Target, small ribosomal subunit protein bS6 from bacteria: MTKYEGMLIARQDLGQSQVNDIVASLSEAIKKEGGEVVSVDNWGLKNLAYRIKKNRKGYYVVLNISAPANAIFEYERLARLNEDIIRFMTVKVEEFSSKKEEKAAEEQA

Starting minibinder, 80 residues: GEEEEAEEAMRLLSRLSPEEFEAVTERVAEESDSDTPIPPIPLSSSSDPRYAYYARRVRRILLRGMSKEELLRLARVANQ

Co-folded model of the target and the binder:
């Protein structure tokens, strides 16, 4: 089982519930192909460093995914077709970064 | 070769501050005139305590996911 970190940016004029629905739909597609979305980190609406498809803001969502490559291909195919997703990128990783970030946050306390 | 150039680009881009990296991506996007393949990092106020986490996670994903051509474009702009 291979680990992936995915990032997607949804268009600014959505509501948070619509963004959640998009993530749920993509998660279901991953499950159907034998994968699992291990975690979802929803960052909410953020200013973009530059415009994407005339959006100055976007909803950032970061996903940790454990899945076979075929599940990632399907996830990306669906993301590419979704007009509400203005950017996405998925990368293979050896370890999810969330464990490292949790340790950093605890040490700051 | 060309793989060595991409590795040098990755080292250069990894050493930039979050603000410098953001500026480079912004400049490349403006020069492209169309949909850029590079996802932006979120702009943040300097007061957001989670900015370092957001910037690090976005950069980690971008540097692993960008093509060699995209990495070289960013590095050339960063060297200007």
């Amino acid at each position: 089982m291979t680990k992936y970190e995915g990032m997607l940016i949804a268009r600014q004029d959505l509501g948070q519930s619509q963004v959640n629905d998009i993530v749920a739909s993509l998660s279901e597609a991953i499950k159907k192909e034998g994968g699992e979305v291990v975690s979802v980190d929803n960052w909410g609406l953020k200013n973009l460093a530059y415009r994407i498809k005339k959006n100055r803001k976007g909803y950032y969502v970061v996903l940790n995914i454990s899945a076979p490559a075929n599940a990632i291909f399907e996830y990306e195919r669906l993301a590419r077709l979704n007009e509400d997703i203005i950017r996405f990128m998925t990368v293979k990783v050896e370890e999810f970064s969330s464990k490292k970030e949790e340790k950093a946050a605890e040490e700051q306390a | 070769g060309e793989e060595e150039e991409a590795e040098e680009a990755m080292r250069l881009l990894s050493r930039l501050s979050p603000e410098e990296f953001e500026a480079v991506t912004e400049r490349v996007a403006e020069e492209s005139d169309s949909d850029t393949p590079i996802p932006p990092i979120p702009l943040s106020s300097s007061s957001d305590p989670r900015y370092a986490y957001y910037a690090r996670r976005v950069r980690r994903i971008l540097l692993r996911g960008m093509s060699k051509e995209e990495l070289l474009r960013l590095a050339r702009v960063a060297n200007q």

The site is a sheet face and its neighbouring loop. Target Met7, Ile9, Trp43, Tyr60, Met89 and Val91 form a largely hydrophobic surface, bordered by charged Glu5, Asp41, Lys46 and Arg87. The binder lays helix 3 across this face, runs a proline-rich loop along target Asn47 to Tyr50, and meets target Ala49 and Tyr50 with helix 2.

All structures and binding outcomes here are computed predictions, not laboratory measurements. Each mutant is built on and compared with the baseline, the best design so far.

## Mutant 1: Tyr54Asp

Tyr54Asp makes predicted binding much weaker. In the baseline, this helix 3 tyrosine rests against target Trp43 and Lys46, while the mutant cannot be placed reliably. Aspartate may be too short to cover the tryptophan, and its charge may be unwelcome near target Asp41.

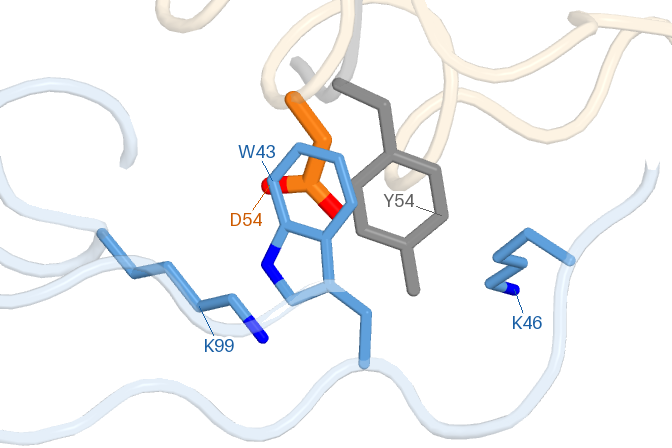
Binder Tyr54Asp, with the old side chain gray, the new one orange, and target Trp43, Lys46 and Lys99 blue. In every panel, a dashed line is a polar contact in that particular model; the discussion ignores those that don't recur across predictions.

## Mutant 2: Arg50Glu

Arg50Glu leaves predicted binding essentially unchanged and is not kept. The arginine sits near the like charge of target Lys46, whereas the glutamate forms a salt bridge with target Lys99. Better charge pairing at this spot apparently counts for little.

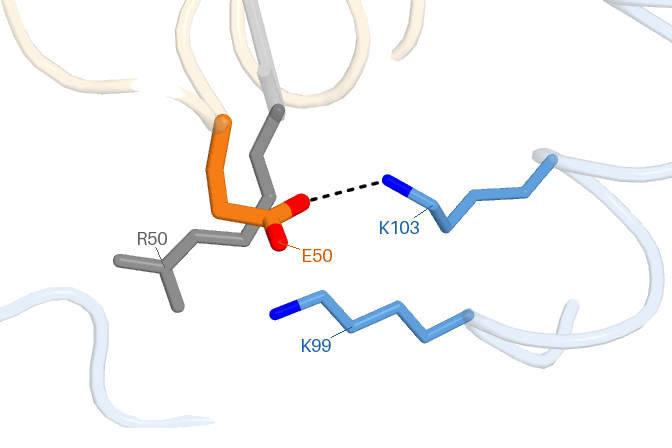
Binder Arg50Glu with target Lys99 and Lys103.

## Mutant 3: Leu43Pro + Tyr53His

Leu43Pro + Tyr53His underperforms in silico. Proline has no amide hydrogen, and the backbone hydrogen bond from binder position 43 to target Asn47 disappears. Binder His53 bonds to target Glu102, giving up the tyrosine's contacts with target Asp41 and Trp43. Either loss could be responsible.

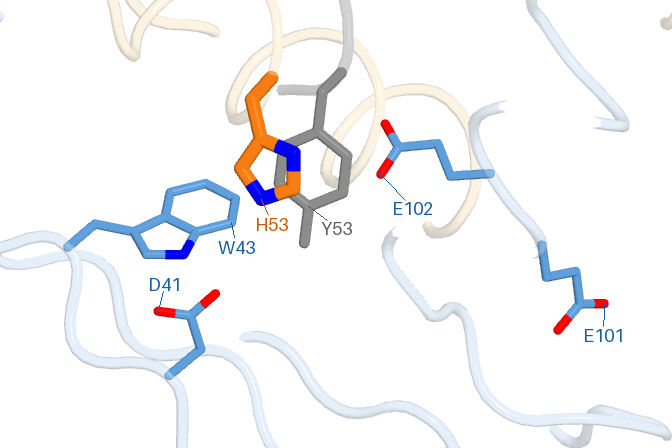
Binder Tyr53His with target Asp41, Trp43, Glu101 and Glu102.

## Mutant 4: Ala29Thr + Leu43Val

With Ala29Thr + Leu43Val, predicted binding is reduced. The threonine still touches target Tyr50, and the valine keeps the backbone bond to target Asn47 while also reaching Leu48 and Ala49. These contacts do not explain the decline.

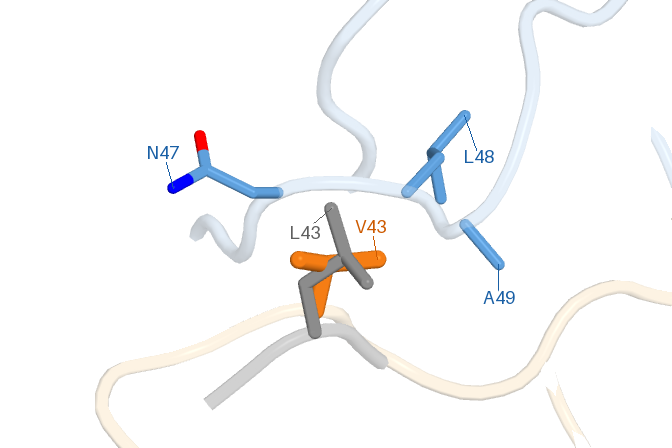
Binder Leu43Val with target Asn47, Leu48 and Ala49.

## Mutant 5: Glu22Gln + Arg57Asn

Glu22Gln + Arg57Asn is predicted to weaken binding. Binder position 22 stays against target Ala49. Binder Arg57 makes salt bridges to target Glu5 and Asp41 and hydrogen bonds to Asn64 and Ser97, but the short, neutral asparagine retains only contact with target Trp43. Losing that network is the likelier cause, although the pair does not isolate it.

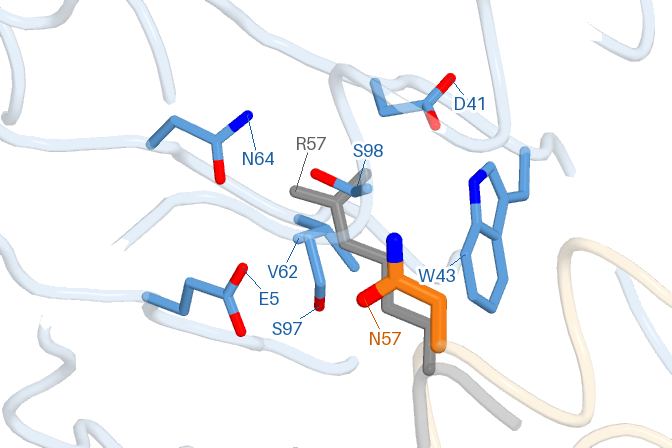
Binder Arg57Asn with target Glu5, Asp41, Trp43, Asn64 and Ser97.

## Mutant 6: Thr36Ile + Pro40Val

Thr36Ile + Pro40Val underperforms by a wide margin in silico, and no dependable complex emerges. In the baseline, binder Thr36 meets target Tyr50 and Arg87, while binder Pro40 nestles among target Ile9, Leu48, Tyr50 and Ile52, its backbone bonded to Tyr60. The mutations may disturb the loop shape behind this fit.

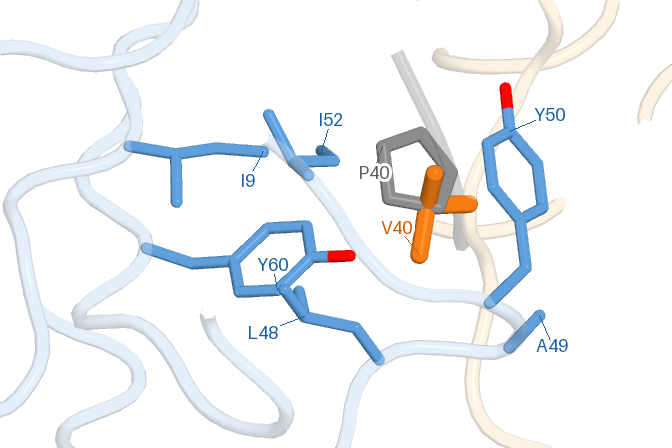
Binder Pro40Val with target Ile9, Leu48, Tyr50, Ile52 and Tyr60.

## Mutant 7: Ala29Ile + Pro37Tyr

Predicted binding is far weaker for Ala29Ile + Pro37Tyr. In the baseline, binder Ala29 lies against target Tyr50, and binder Pro37 only grazes target Arg87 and Met89. Added bulk or lost loop stiffness could be at fault, but the mutant's placement is too uncertain to tell.

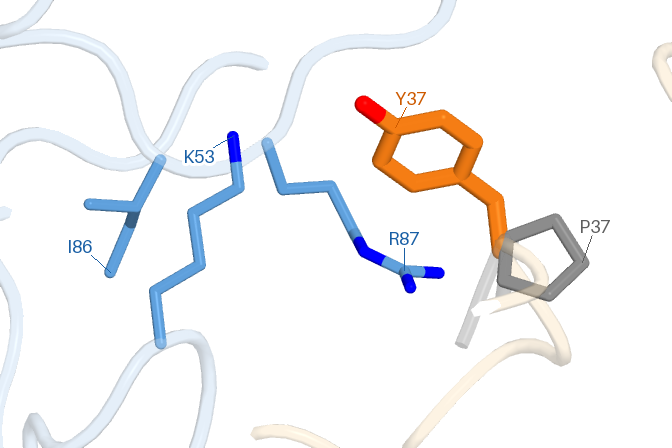
Binder Pro37Tyr with target Lys53, Ile86 and Arg87.

## Mutant 8: Tyr54Arg

Tyr54Arg performs about as well as the baseline in silico and is not adopted. The arginine preserves contact with target Trp43 and adds a salt bridge to Asp41, but sits near positive Lys46. These effects may offset one another. Set beside Tyr54Asp, the result suggests that a long side chain can stand in for the ring.

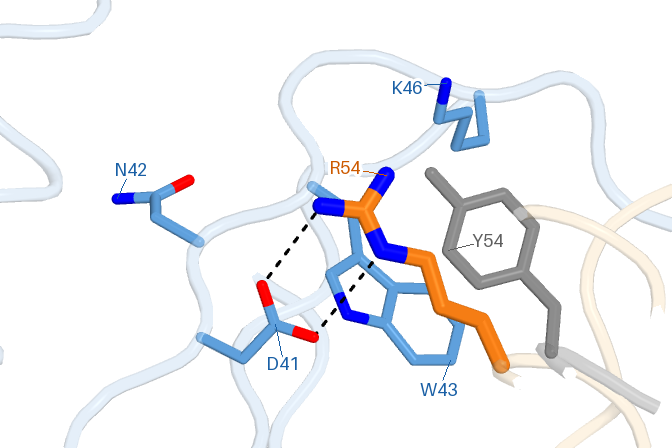
Binder Tyr54Arg with target Asp41, Trp43 and Lys46.

## Mutant 9: Pro39Phe + Asp48Tyr

Pro39Phe + Asp48Tyr sharply reduces predicted binding and leaves the binder's position unresolved. In the baseline, binder Pro39 sits on target Met7 and Met89, and binder Asp48 just brushes target Lys46. The loop may lack room for an aromatic ring at either position, or may need the proline's rigidity.

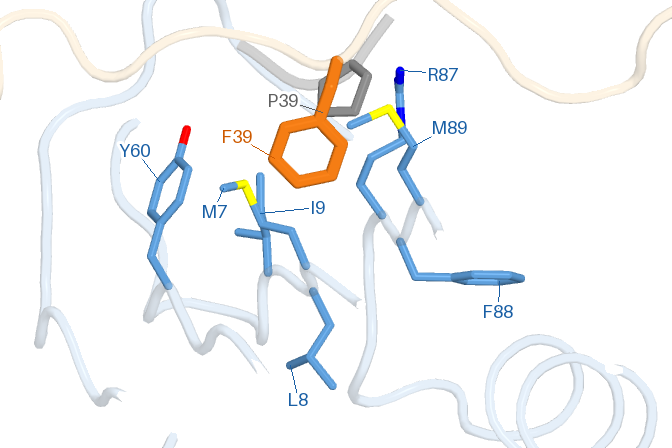
Binder Pro39Phe with target Met7, Ile9, Arg87 and Met89.

## Mutant 10: Ile41Ser + Arg57Lys

For Ile41Ser + Arg57Lys, predicted binding is weaker, with no trustworthy model of the new contacts. Binder Ile41 pairs its backbone with target Ala49, and serine might loosen that stretch. Lysine keeps the charge at binder position 57 but lacks the forked group that lets arginine span target Glu5 and Asp41. The effects cannot be separated.

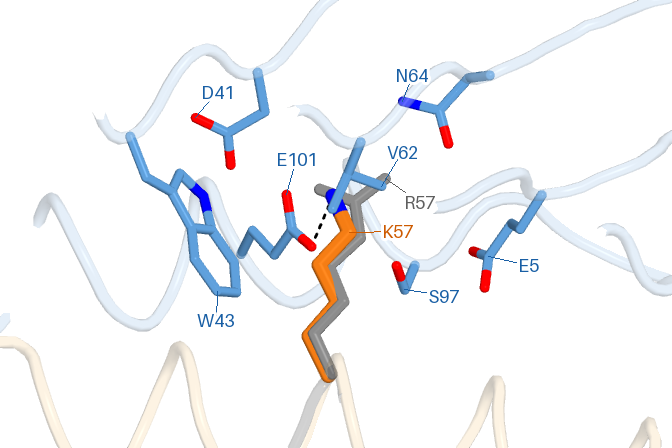
Binder Arg57Lys with target Glu5, Asp41, Trp43 and Asn64.

## Mutant 11: Arg60Asn + Ile61Leu

Arg60Asn + Ile61Leu is predicted to weaken binding greatly, so the starting design remains the baseline. There, binder Arg60 forms a salt bridge with target Glu5, and binder Ile61 fits against target Met7, Met89 and Val91. Lost charge and altered hydrophobic shape are both plausible causes, but the mutant gives no reliable arrangement to inspect.

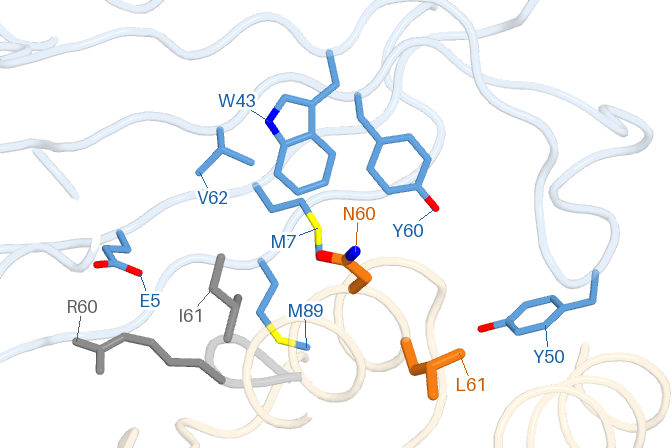
Binder Arg60Asn + Ile61Leu laid onto the baseline's pose, with target Glu5, Met7, Trp43 and Met89.

## Mutant 12: Glu26Arg + Tyr54Gln

Glu26Arg + Tyr54Gln improves predicted binding and becomes the baseline. Where binder Glu26 hardly reaches the target, arginine donates a hydrogen bond to the backbone of target Ala49. Binder Gln54 stays against target Trp43 and hydrogen bonds to Lys46, a role that suits a neutral amide. The binder loop also gains backbone bonds to target Arg87 and Tyr60. The credit belongs to the pair.

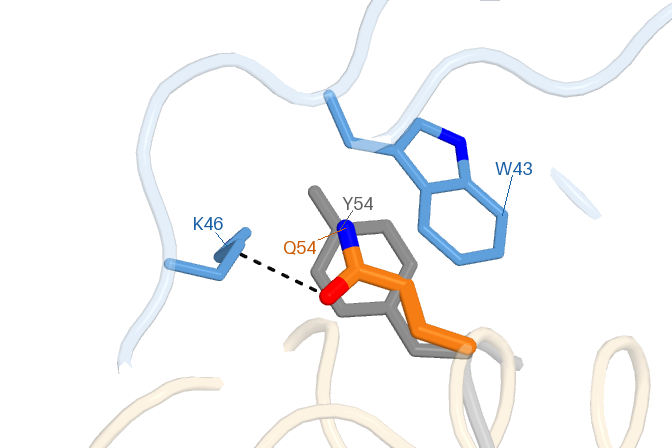
Binder Tyr54Gln with target Trp43 and Lys46.

## Mutant 13: Ala29Ile

Ala29Ile outperforms the baseline in silico and is carried forward. The larger side chain still contacts target Tyr50, and the loop's contacts shift. Binder Ile38 and Pro39 gain contacts with that tyrosine, while binder Thr36 and Pro37 lose their bonds to target Arg87. A snugger fit around the tyrosine may explain the gain. Suspicion in mutant 7 now falls on Pro37Tyr, though the backgrounds differ.

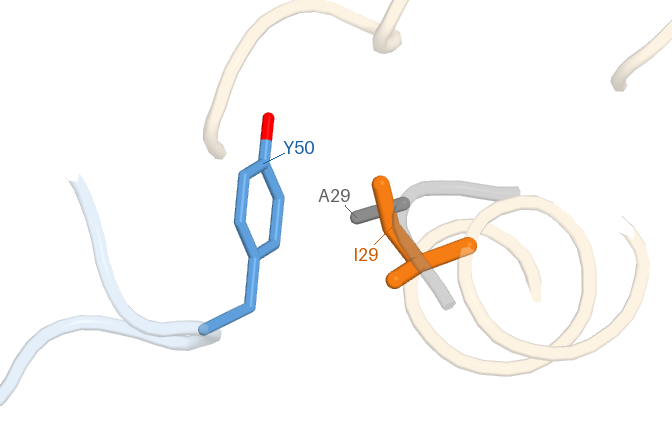
Binder Ala29Ile with target Tyr50.

## Mutant 14: Ile29Ala + Leu62Trp

Predicted binding is stronger with Ile29Ala + Leu62Trp, which becomes the baseline. Binder Leu62 touches only target Met89, whereas tryptophan spreads over Met7, Phe88 and Met89. The restored alanine still meets target Tyr50. This design differs from mutant 12 only by Leu62Trp, so its advantage over that design comes from the tryptophan, probably through wider hydrophobic coverage.

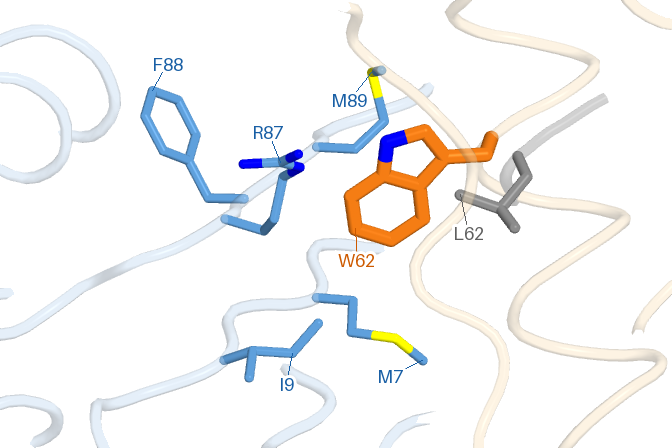
Binder Leu62Trp with target Met7, Phe88 and Met89.

## Mutant 15: Leu43Val

Leu43Val alone reduces predicted binding, echoing mutant 4. Valine keeps the backbone bond to target Asn47 and the contact with Ala49, and adds Leu48, so the contacts offer no clear explanation. Branching next to the backbone may strain this part of the loop.

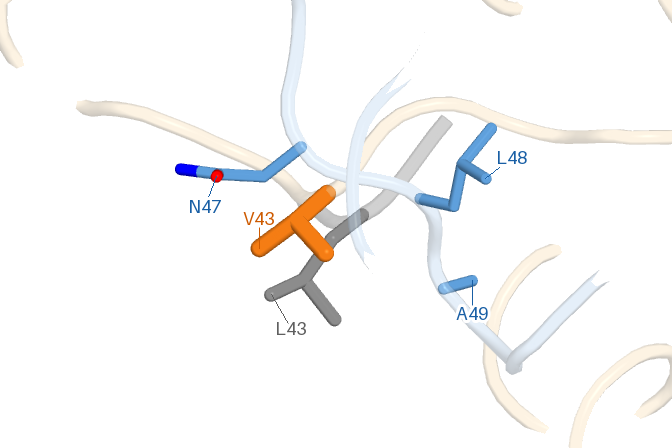
Binder Leu43Val beside target Asn47, Leu48 and Ala49.

## Mutant 16: Leu43Ser

With Leu43Ser, predicted binding is about the same, and the baseline keeps leucine. Serine gives up contact with target Ala49 but holds the backbone bond to Asn47. This suggests that backbone pairing matters more here than hydrophobic bulk.

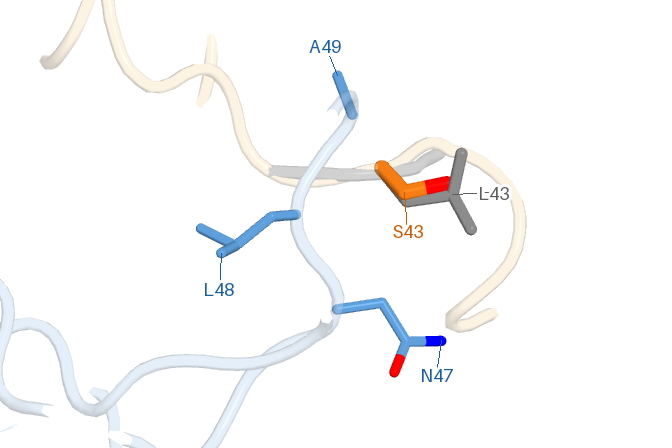
Binder Leu43Ser with target Asn47, Leu48 and Ala49.

## Mutant 17: Pro40Asn

Pro40Asn heavily underperforms the baseline in silico. Asparagine touches target Leu48, Ala49, Tyr50 and Ile52 and hydrogen bonds to that loop's backbone. However, contact with target Ile9 disappears, as does the backbone pairing of binder Ile41 with target Ala49. The new contacts apparently cannot replace a rigid, nonpolar ring that keeps the binder loop aligned.

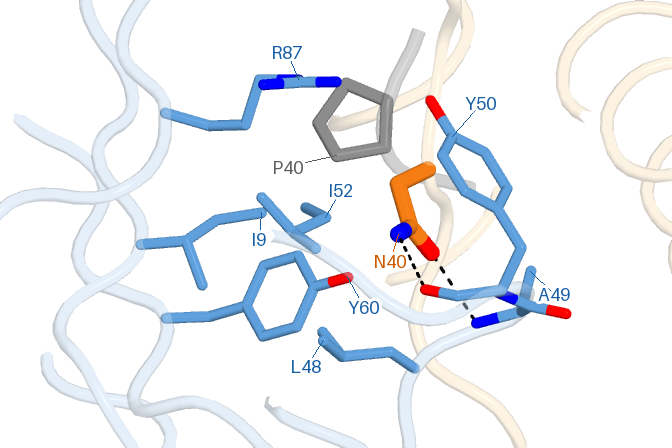
Binder Pro40Asn with target Ile9, Leu48, Ala49, Tyr50 and Ile52.

## Mutant 18: Pro39Val

Pro39Val is predicted to weaken binding and is not kept. The proline's backbone bonds to target Tyr50, whereas valine merely skims target Arg87. Binder Ile38 also loses hold of target Tyr50, and binder Pro37 moves against it, suggesting that the loop slips into a less favorable position.

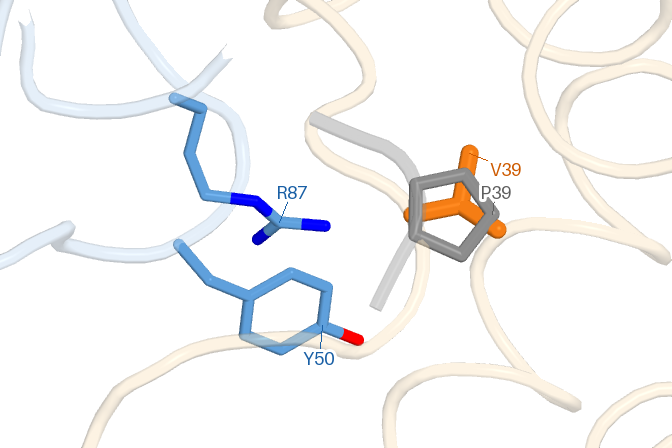
Binder Pro39Val with target Tyr50 and Arg87.

## The best design and what the target favors

Mutant 14 is the best of the series. It carries Glu26Arg + Tyr54Gln + Leu62Trp relative to the start, and its predicted binding is far stronger, with a confidently modelled interface.

Final sequence: GEEEEAEEAMRLLSRLSPEEFEAVTRRVAEESDSDTPIPPIPLSSSSDPRYAYQARRVRRIWLRGMSKEELLRLARVANQ

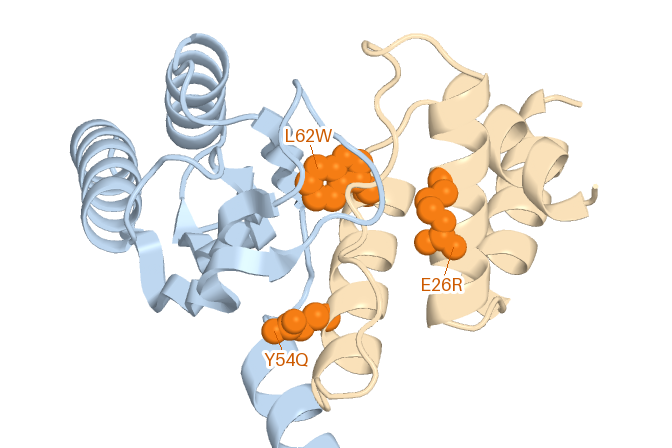
The final complex, with the target pale blue, the binder pale orange, and binder Arg26, Gln54 and Trp62 side chains as orange spheres.

The predictions favor a binder that covers the target's hydrophobic sheet face with Val58, Ile61 and a broad aromatic Trp62. Beside these, binder Arg57 and Arg60 supply long, positive side chains for target Glu5, and the paired mutations that replace either one fare worse. Binder position 54 suits a side chain that reaches target Trp43: tyrosine and arginine are comparable, glutamine is favored in combination with Arg26, and aspartate is best avoided.

Along target Asn47 to Tyr50, the predictions favor a well-shaped loop held by backbone hydrogen bonds. Binder position 29 can flank it with alanine or isoleucine, and position 43 accepts leucine or serine but disfavors valine and possibly proline. Binder Pro39 and Pro40, and probably Pro37, are best retained. Extra side-chain contacts are not favored when they come at the cost of backbone pairing at binder positions 41 and 43.